# Side-chain preferences of a nanobody directed at a bacterial toxin

A single tryptophan, the only one in the target sequence, marks the site considered here. The target is a bacterial toxin, or possibly one domain of it, and its tryptophan lies in a helix, near an acidic loop and a largely hydrophobic strand. All structures and changes in binding described below come from computation, and none has been measured.

Target sequence: MIYRANKPEEAIKSQINKEKHGIDFVDAQNLWRDENALIIPANIVDEEIRYALISKFQNKCYIAIFTLRSDIYRIISVRRCRKNEEKNYEKDNGPRV

Starting nanobody (VHH) sequence: QVQLVESGGGLVQAGGSLRLSCAASRRTSALLLMAWFRQAPGKEREFVAKINSIGGSTTYGDSVKGRFTISRDNAEYLVYLQMDSLKPEDTAVYYCAAAEYIVFNSRPESYAYWGQGTQVTVSS

The predicted pose of the binder on its target:
């Protein structure tokens, strides 16, 4: 799992994400450490499949949009979960009745 | 609705090999995660291996790592478990499971779809 902070455009996107959503792409890598995380398909942009990671970090739910390129995960954006997204996280990891 | 059907189980001597197959129905193409679990008599269900559609990433249980290999057909409707260097403790009913999401944990509760199981018996 790799975020490429050394490219100038990626560092700018990461900082913009922090200002807008309260988390940069460096910290967003921790979302891949949550064993209860979920990955679902999101959309296709310019023939590239995008995925959504729904995960918790520091007791907060985030959704990260990312893509796979040359076996490297590239974070596109990260924001707080909406109610339905957090419900999906809880539903898949809740106890079975 | 997704239907999963396992095949390839049987009796084998220790040190031998078996290949299990799992066929998934074509009613949904959105199965992002497929896995094998097993259950031995008197034990809880144990995670064996999983493979996801994103990059083909694989994960193995500690007890089978290095001996078992999970793979999938290019059509993404068949999943295999190649079991090499089999031991008597591998004796179990093997279940194919699938989810429409990729989950990072190994809990069976995270999988929505299950096969009926196939018996593998390894004699000493």

Residues are numbered sequentially along each chain, without an antibody numbering scheme. In the starting model, Phe104 of the binder's CDR3 sits among target Trp32, Glu35, Ala37, Ile39 and Leu53. Binder Ile102 and Asn105 form main-chain hydrogen bonds with target Ile39 and Glu35, respectively, while Leu32 in CDR1 and Ile54 in CDR2 add hydrophobic contacts. Each step is compared with the baseline, the best design up to that point.

## 1. F104K and E109S

Together, F104K and E109S give a predicted loss. Binder Phe104 had occupied the pocket beside target Trp32, and Glu109 had rested against target Arg96. The variant cannot be placed reliably, but a charged lysine is plausibly ill suited to a mostly nonpolar pocket. The starting design remains the baseline.

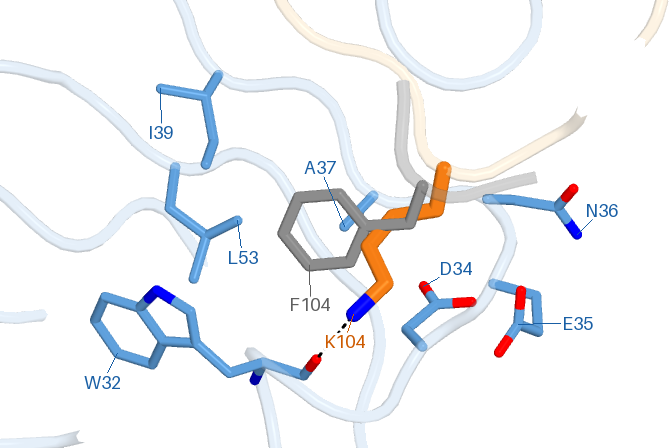
F104K is shown with the old side chain in gray, the new one in orange, and target residues including Trp32, Ile39 and Leu53 in blue. Only one of the repeated predictions is pictured each time, with dashes for its possible hydrogen bonds; some don't hold up in repeat predictions, and the text doesn't count them.

## 2. I102P and R107K

With I102P and R107K, the design ranks far worse. Its binding geometry is uncertain. Proline lacks an amide hydrogen and could disrupt the main-chain pairing with target Ile39, while lysine may not reproduce the hydrogen bonds from binder Arg107 to target Asn93. Neither substitution is kept.

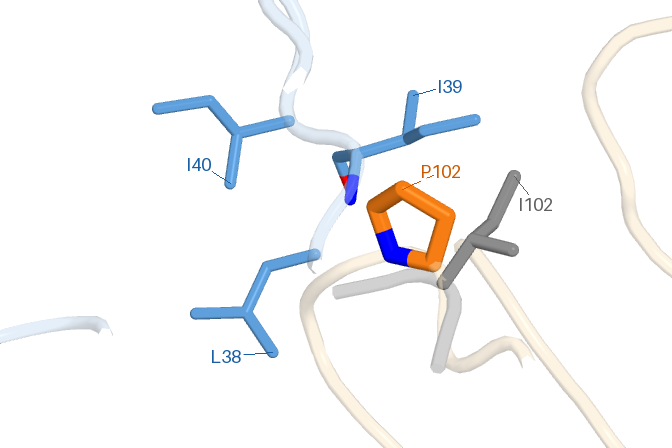
I102P is shown by target Leu38, Ile39 and Ile40, with the variant laid onto the earlier design's pose.

## 3. R107K and Y111K

Pairing R107K with Y111K brings a large predicted loss, and the baseline stands. Tyr111 in CDR3 had no persistent contact with the target, so any effect there may come through the shape of the loop. R107K is shared with step 2, which casts suspicion on it, but it is not isolated and no dependable model of the complex emerges.

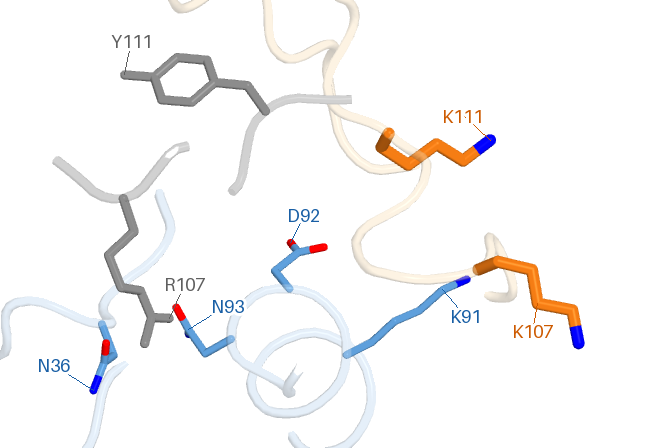
R107K and Y111K are shown with target Asn36, Asp92 and Asn93, the variant superimposed on the earlier design's pose.

## 4. A30G and I102V

The variant carrying A30G and I102V is predicted to bind better and becomes the baseline. Binder Val102, though shorter than isoleucine, keeps both the main-chain hydrogen bond and the packing with target Ile39, and its β-branched shape suits an extended strand. Position 30 in CDR1 makes no lasting contact before or after. Some CDR3 contacts with target Asp92 and Asn93 disappear, so the contacts do not explain the gain.

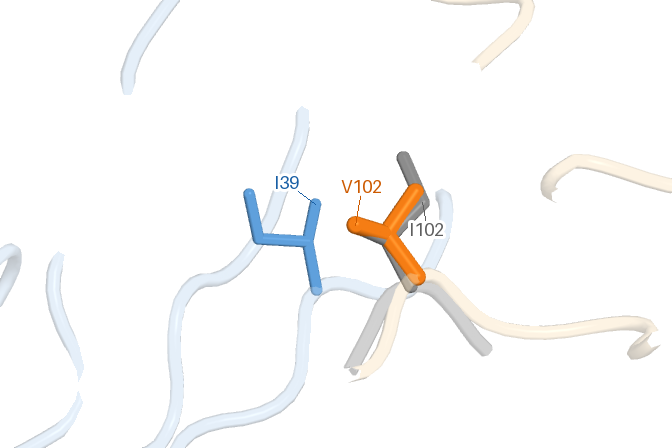
I102V is shown beside target Ile39.

## 5. G55Y and F104M

G55Y with F104M ranks far worse and is set aside. Gly55 in CDR2 had only grazed target Leu68, and the new contacts are unresolved. Tyrosine may crowd that loop or restrict its backbone, while methionine would replace the flat ring beside target Trp32 with a flexible chain.

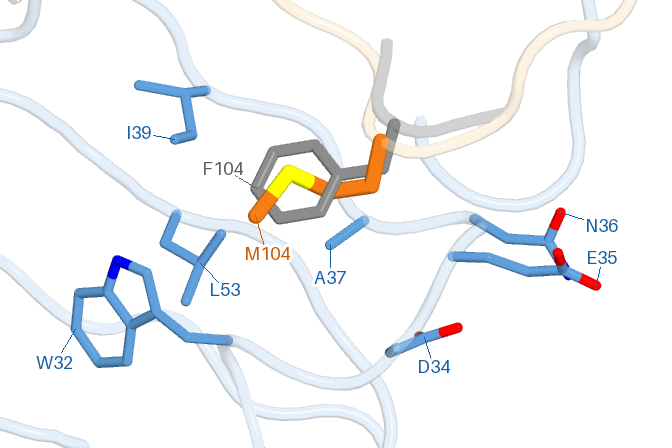
F104M is shown among target Trp32, Glu35, Ala37, Ile39 and Leu53.

## 6. I54L and Y101F

A large predicted loss follows I54L and Y101F. In the baseline, which is retained, binder Ile54 lies against target Ile39 and Tyr51, and binder Tyr101 against target Leu38 and Ile40. One substitution moves a branch point and the other removes a hydroxyl. Without a trustworthy structure, the cost of such modest changes is unexplained.

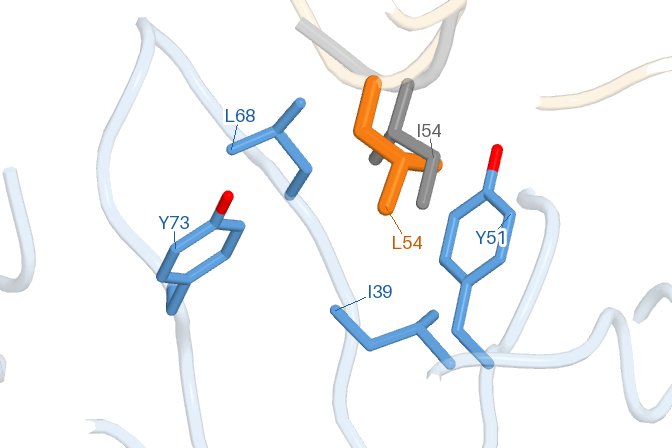
I54L is shown with target Ile39, Tyr51, Leu68 and Tyr73.

## 7. L32M and I54Y

The combination of L32M and I54Y is predicted to bind far worse and is dropped. Binder Leu32 had met target Pro41, close to the patch covered by Ile54. The variant has no well-defined placement; tyrosine may be too bulky for that patch, or methionine may fit less firmly than leucine.

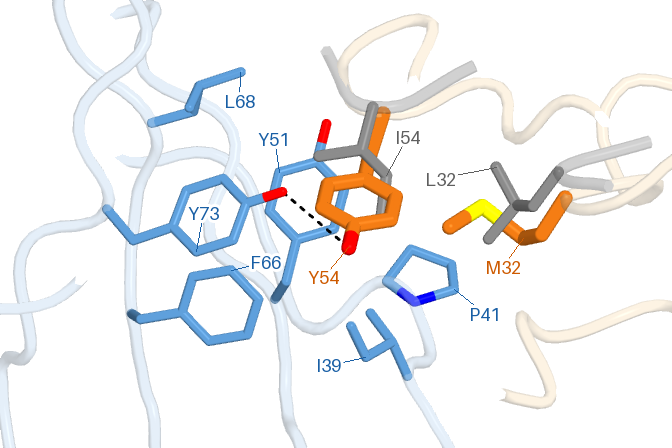
I54Y and L32M are shown with target Ile39, Pro41, Tyr51 and Leu68.

## 8. V102I and N105S

Introducing V102I and N105S makes the design rank far worse, so the baseline holds. Isoleucine at 102 was compatible with a defined complex in the starting design, whereas this variant yields none, which points tentatively to N105S. Binder Asn105 bonds to target Glu35 through its backbone, as serine also could, so its side chain may help shape the loop.

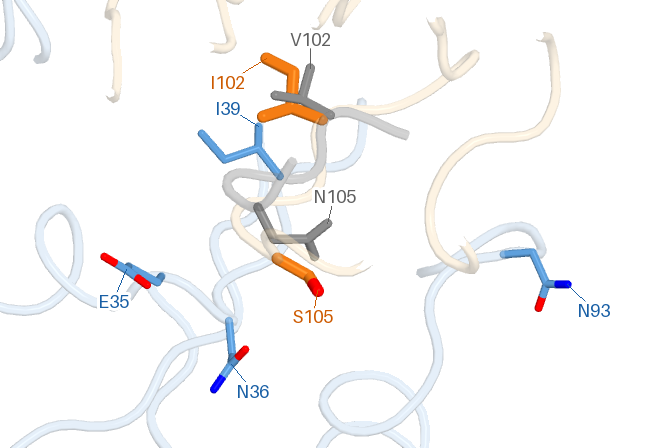
V102I and N105S are shown with target Glu35, Asn36, Ile39 and Asn93.

## 9. Y101I and V103W

Y101I and V103W produce a predicted gain, and both enter the baseline. Binder Val103 had only brushed target Ala37, whereas Trp103 reaches target Leu38 and Asp92. Binder Ile101 preserves the contacts with target Leu38 and Ile40, and Arg107 loses a hydrogen bond to target Asn36. The broad indole surface is a plausible source of the gain, although the substitutions are not separated.

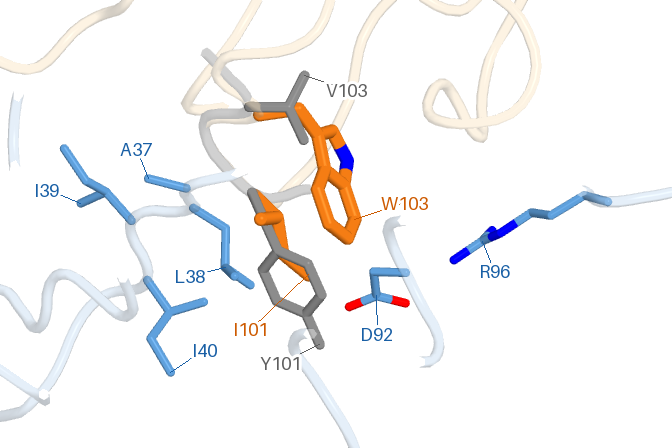
Y101I and V103W are shown with target Ala37, Leu38, Ile40 and Asp92.

## 10. I101W and F104I

The design with I101W and F104I ranks far worse and is not retained. Its contacts cannot be assigned with confidence. Branched isoleucine may fill the pocket at target Trp32 less well than a phenyl ring, and tryptophan may be too large over target Leu38 and Ile40.

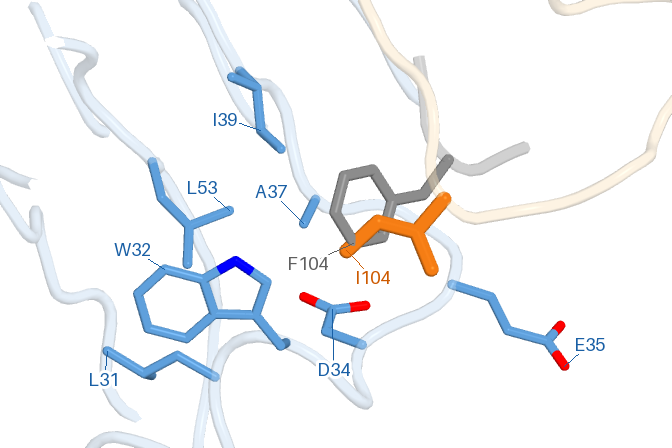
F104I is shown among target Trp32, Ala37, Ile39 and Leu53.

## 11. I54L and F104V

For I54L with F104V, the predicted loss is large and the baseline is unchanged. No reliable arrangement is found, but valine is probably too short to span the pocket from target Ala37 to Trp32 and Leu53. I54L, also present in step 6, may add a cost at target Ile39 and Tyr51.

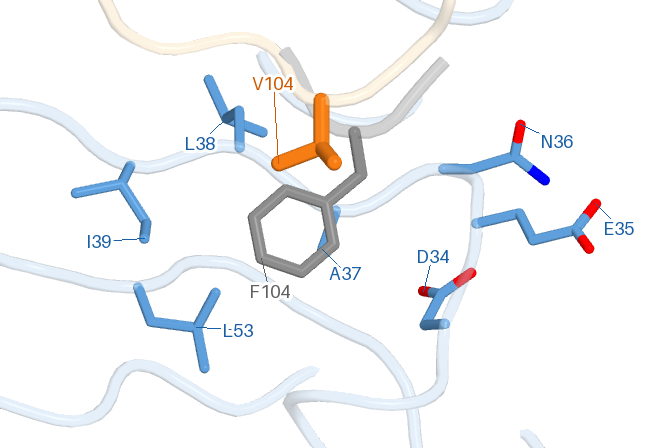
F104V is shown near target Glu35, Ala37, Ile39 and Leu53, with the variant laid onto the earlier design's pose.

## 12. I54Y and F104M

I54Y and F104M together are predicted to bind far worse, and both are discarded. They alter binder side chains that both touch target Ile39, and the resulting orientation is uncertain. Each has already accompanied a large loss with another partner, so either could be responsible.

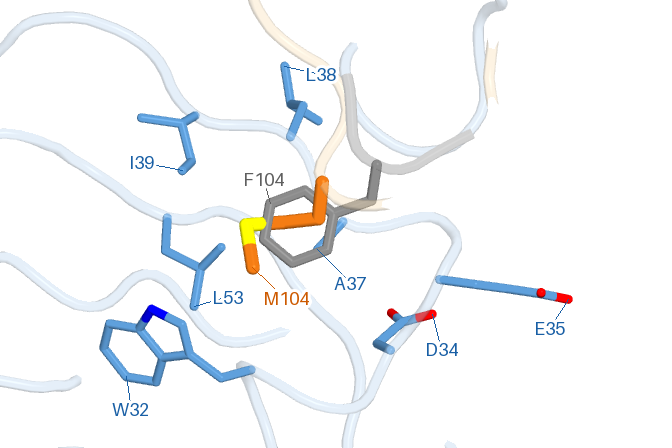
F104M is shown with target Trp32, Ala37, Leu38, Ile39 and Leu53.

## 13. W103H and F104M

Combining W103H with F104M ranks far worse, leaving the baseline in place. Binder Met104 still meets target Glu35, Ala37 and Ile39, but loses Trp32, Leu53 and the main-chain hydrogen bond with Ala37. Binder His103 keeps target Asp92 and gives up Leu38. The reduced hydrophobic burial appears to outweigh a regained hydrogen bond from binder Arg107 to target Asn36.

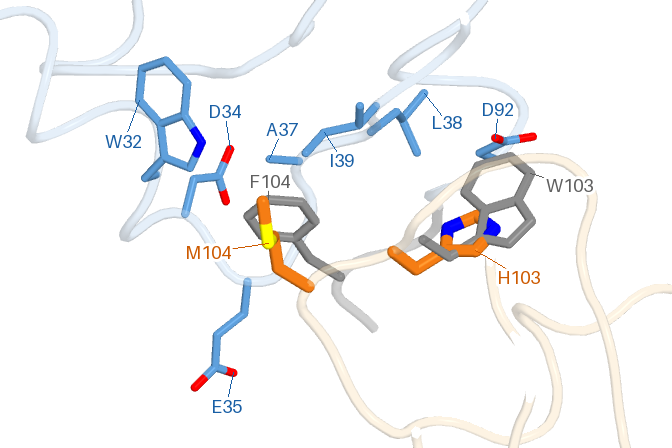
F104M and W103H are shown with target Trp32, Ala37, Leu38, Ile39 and Asp92.

## 14. I54L and F104H

I54L and F104H bring a large predicted loss and are not carried forward. Histidine is aromatic, but smaller and more polar than phenylalanine, which may suit target Ile39 and Leu53 poorly. The complex is too uncertain to confirm this, and I54L again confounds the comparison.

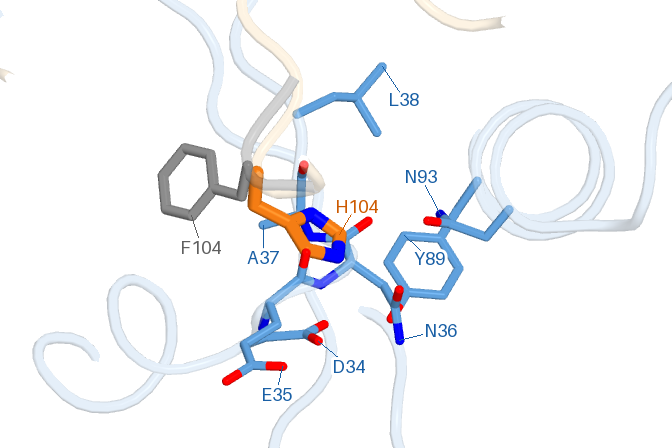
F104H is shown near target Glu35, Asn36, Ala37 and Tyr89, with the variant superimposed on the earlier design's pose.

## 15. I101Y and E109S

With I101Y and E109S, the design ranks better and becomes the baseline. The restored binder Tyr101 covers target Pro41 as well as Leu38 and Ile40. Binder position 109 trades a marginal contact with target Arg96 for one with Asp92, and neighbouring Ser110 gains a hydrogen bond to that aspartate. Both the wider ring and the removal of a negative charge near Asp92 may help. E109S was also present in step 1, which makes F104K the likelier cause of that loss.

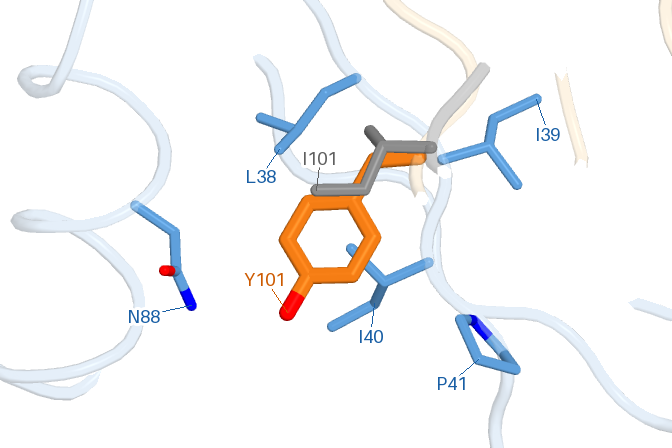
I101Y is shown with target Leu38, Ile40, Pro41 and Asn88.

## 16. F104W and S110N

The variant bearing F104W and S110N is predicted to bind far worse and is rejected. Its position on the target is unresolved. An indole may overfill the pocket beside target Trp32, and asparagine may not preserve the hydrogen bond from binder Ser110 to target Asp92.

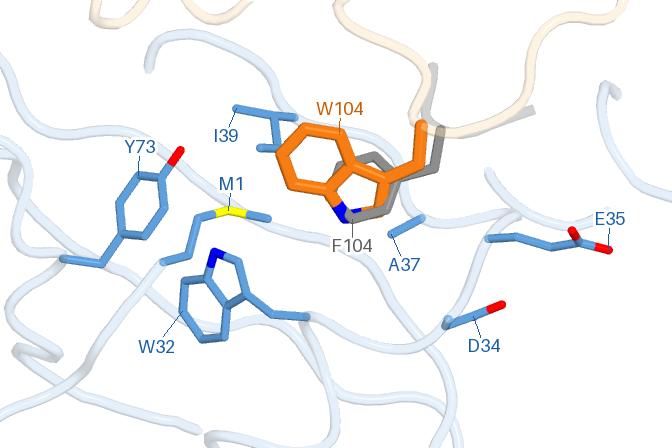
F104W is shown among target Trp32, Glu35, Ala37, Ile39 and Tyr73.

## 17. S109V and S110R

S109V and S110R give a predicted loss, so both serines stay. Binder Val109 makes no stable contact, and Arg110 only skims target Asn93 and Pro95 in place of the hydrogen bond to Asp92. The binder shifts: its Leu32 and Ile54 gain hydrophobic contacts, but Tyr101 leaves target Pro41 and Arg107 loses its bonds to target Asp92 and Asn93. The added packing apparently does not compensate.

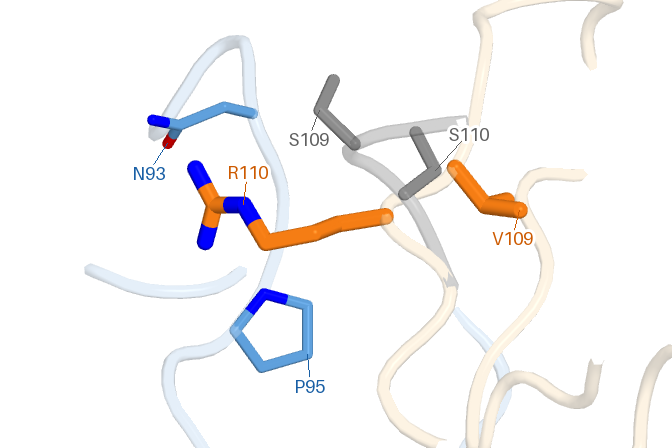
S110R and S109V are shown by target Asn93 and Pro95, with the old binder laid onto the new pose.

## 18. E100R and F104R

E100R with F104R ranks far worse and is not adopted. The binder takes up a different pose, in which Arg104 lies against target Asn36 and Asp92 and hydrogen-bonds to the backbone of target Tyr89 and Glu90. Binder position 100 has no persistent contact in either form. The departure from the Trp32 pocket is consistent with the cost of burying a charge there.

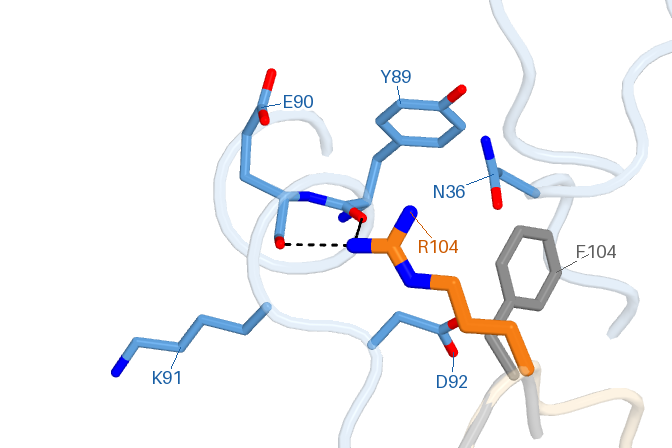
F104R is shown with target Asn36, Tyr89, Glu90 and Asp92, the old binder superimposed on the new pose.

## 19. L32M and V102M

A large predicted loss accompanies L32M and V102M, and neither is kept. Binder Met32 extends from target Pro41 to Ile39, Ile40 and Tyr51, and Met102 retains the bond and packing with target Ile39. Binder Arg107 loses its hydrogen bond to the backbone of target Asp92. These changes scarcely account for so large a loss, though ordering flexible methionines may contribute.

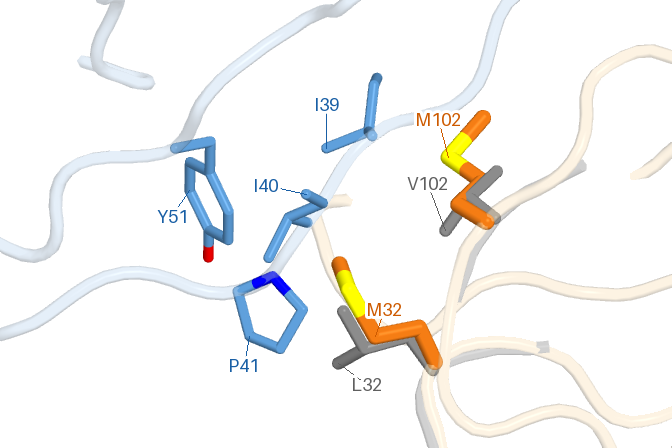
V102M and L32M are shown with target Ile39, Ile40, Pro41 and Tyr51.

## The resulting design and the preferences of the site

The best design overall is the baseline from step 15, which differs from the start by A30G, I102V, V103W and E109S. It is predicted to bind far better than the starting design, and its interface is modelled with moderate confidence.

Final sequence: QVQLVESGGGLVQAGGSLRLSCAASRRTSGLLLMAWFRQAPGKEREFVAKINSIGGSTTYGDSVKGRFTISRDNAEYLVYLQMDSLKPEDTAVYYCAAAEYVWFNSRPSSYAYWGQGTQVTVSS

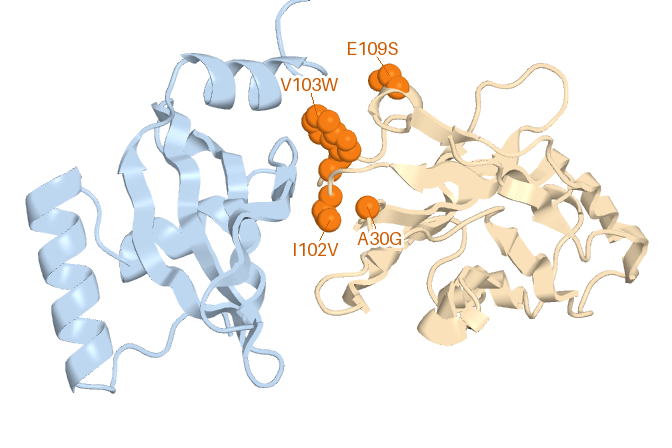
The whole final complex is shown with the target in pale blue, the binder in pale orange, and side chains that differ from the start as orange spheres.

Because substitutions come in pairs, preferences at single positions remain inferences. The predictions favor a CDR3 that pairs its backbone with target Glu35, Ala37 and Ile39 and places Phe104 beside target Trp32. Every variant that replaces this phenylalanine ranks worse, whether the new side chain is aliphatic, charged or another aromatic.

Around that anchor, the favored binder has a compact valine at 102 and broad aromatic side chains at 101 and 103, which together cover target Leu38, Ile40 and Pro41. Binder Leu32 and Ile54 supply branched hydrophobic groups against target Pro41, Ile39 and Tyr51. At the polar edge, the predictions favor binder Asn105, a small neutral residue at 109, and Arg107 and Ser110 as hydrogen-bond partners for the target loop bearing Asp92 and Asn93.

The predictions weigh against proline or methionine at binder position 102, methionine at 32, leucine or tyrosine at 54, lysine at 107, larger side chains at 110 and, most consistently, any replacement of Phe104.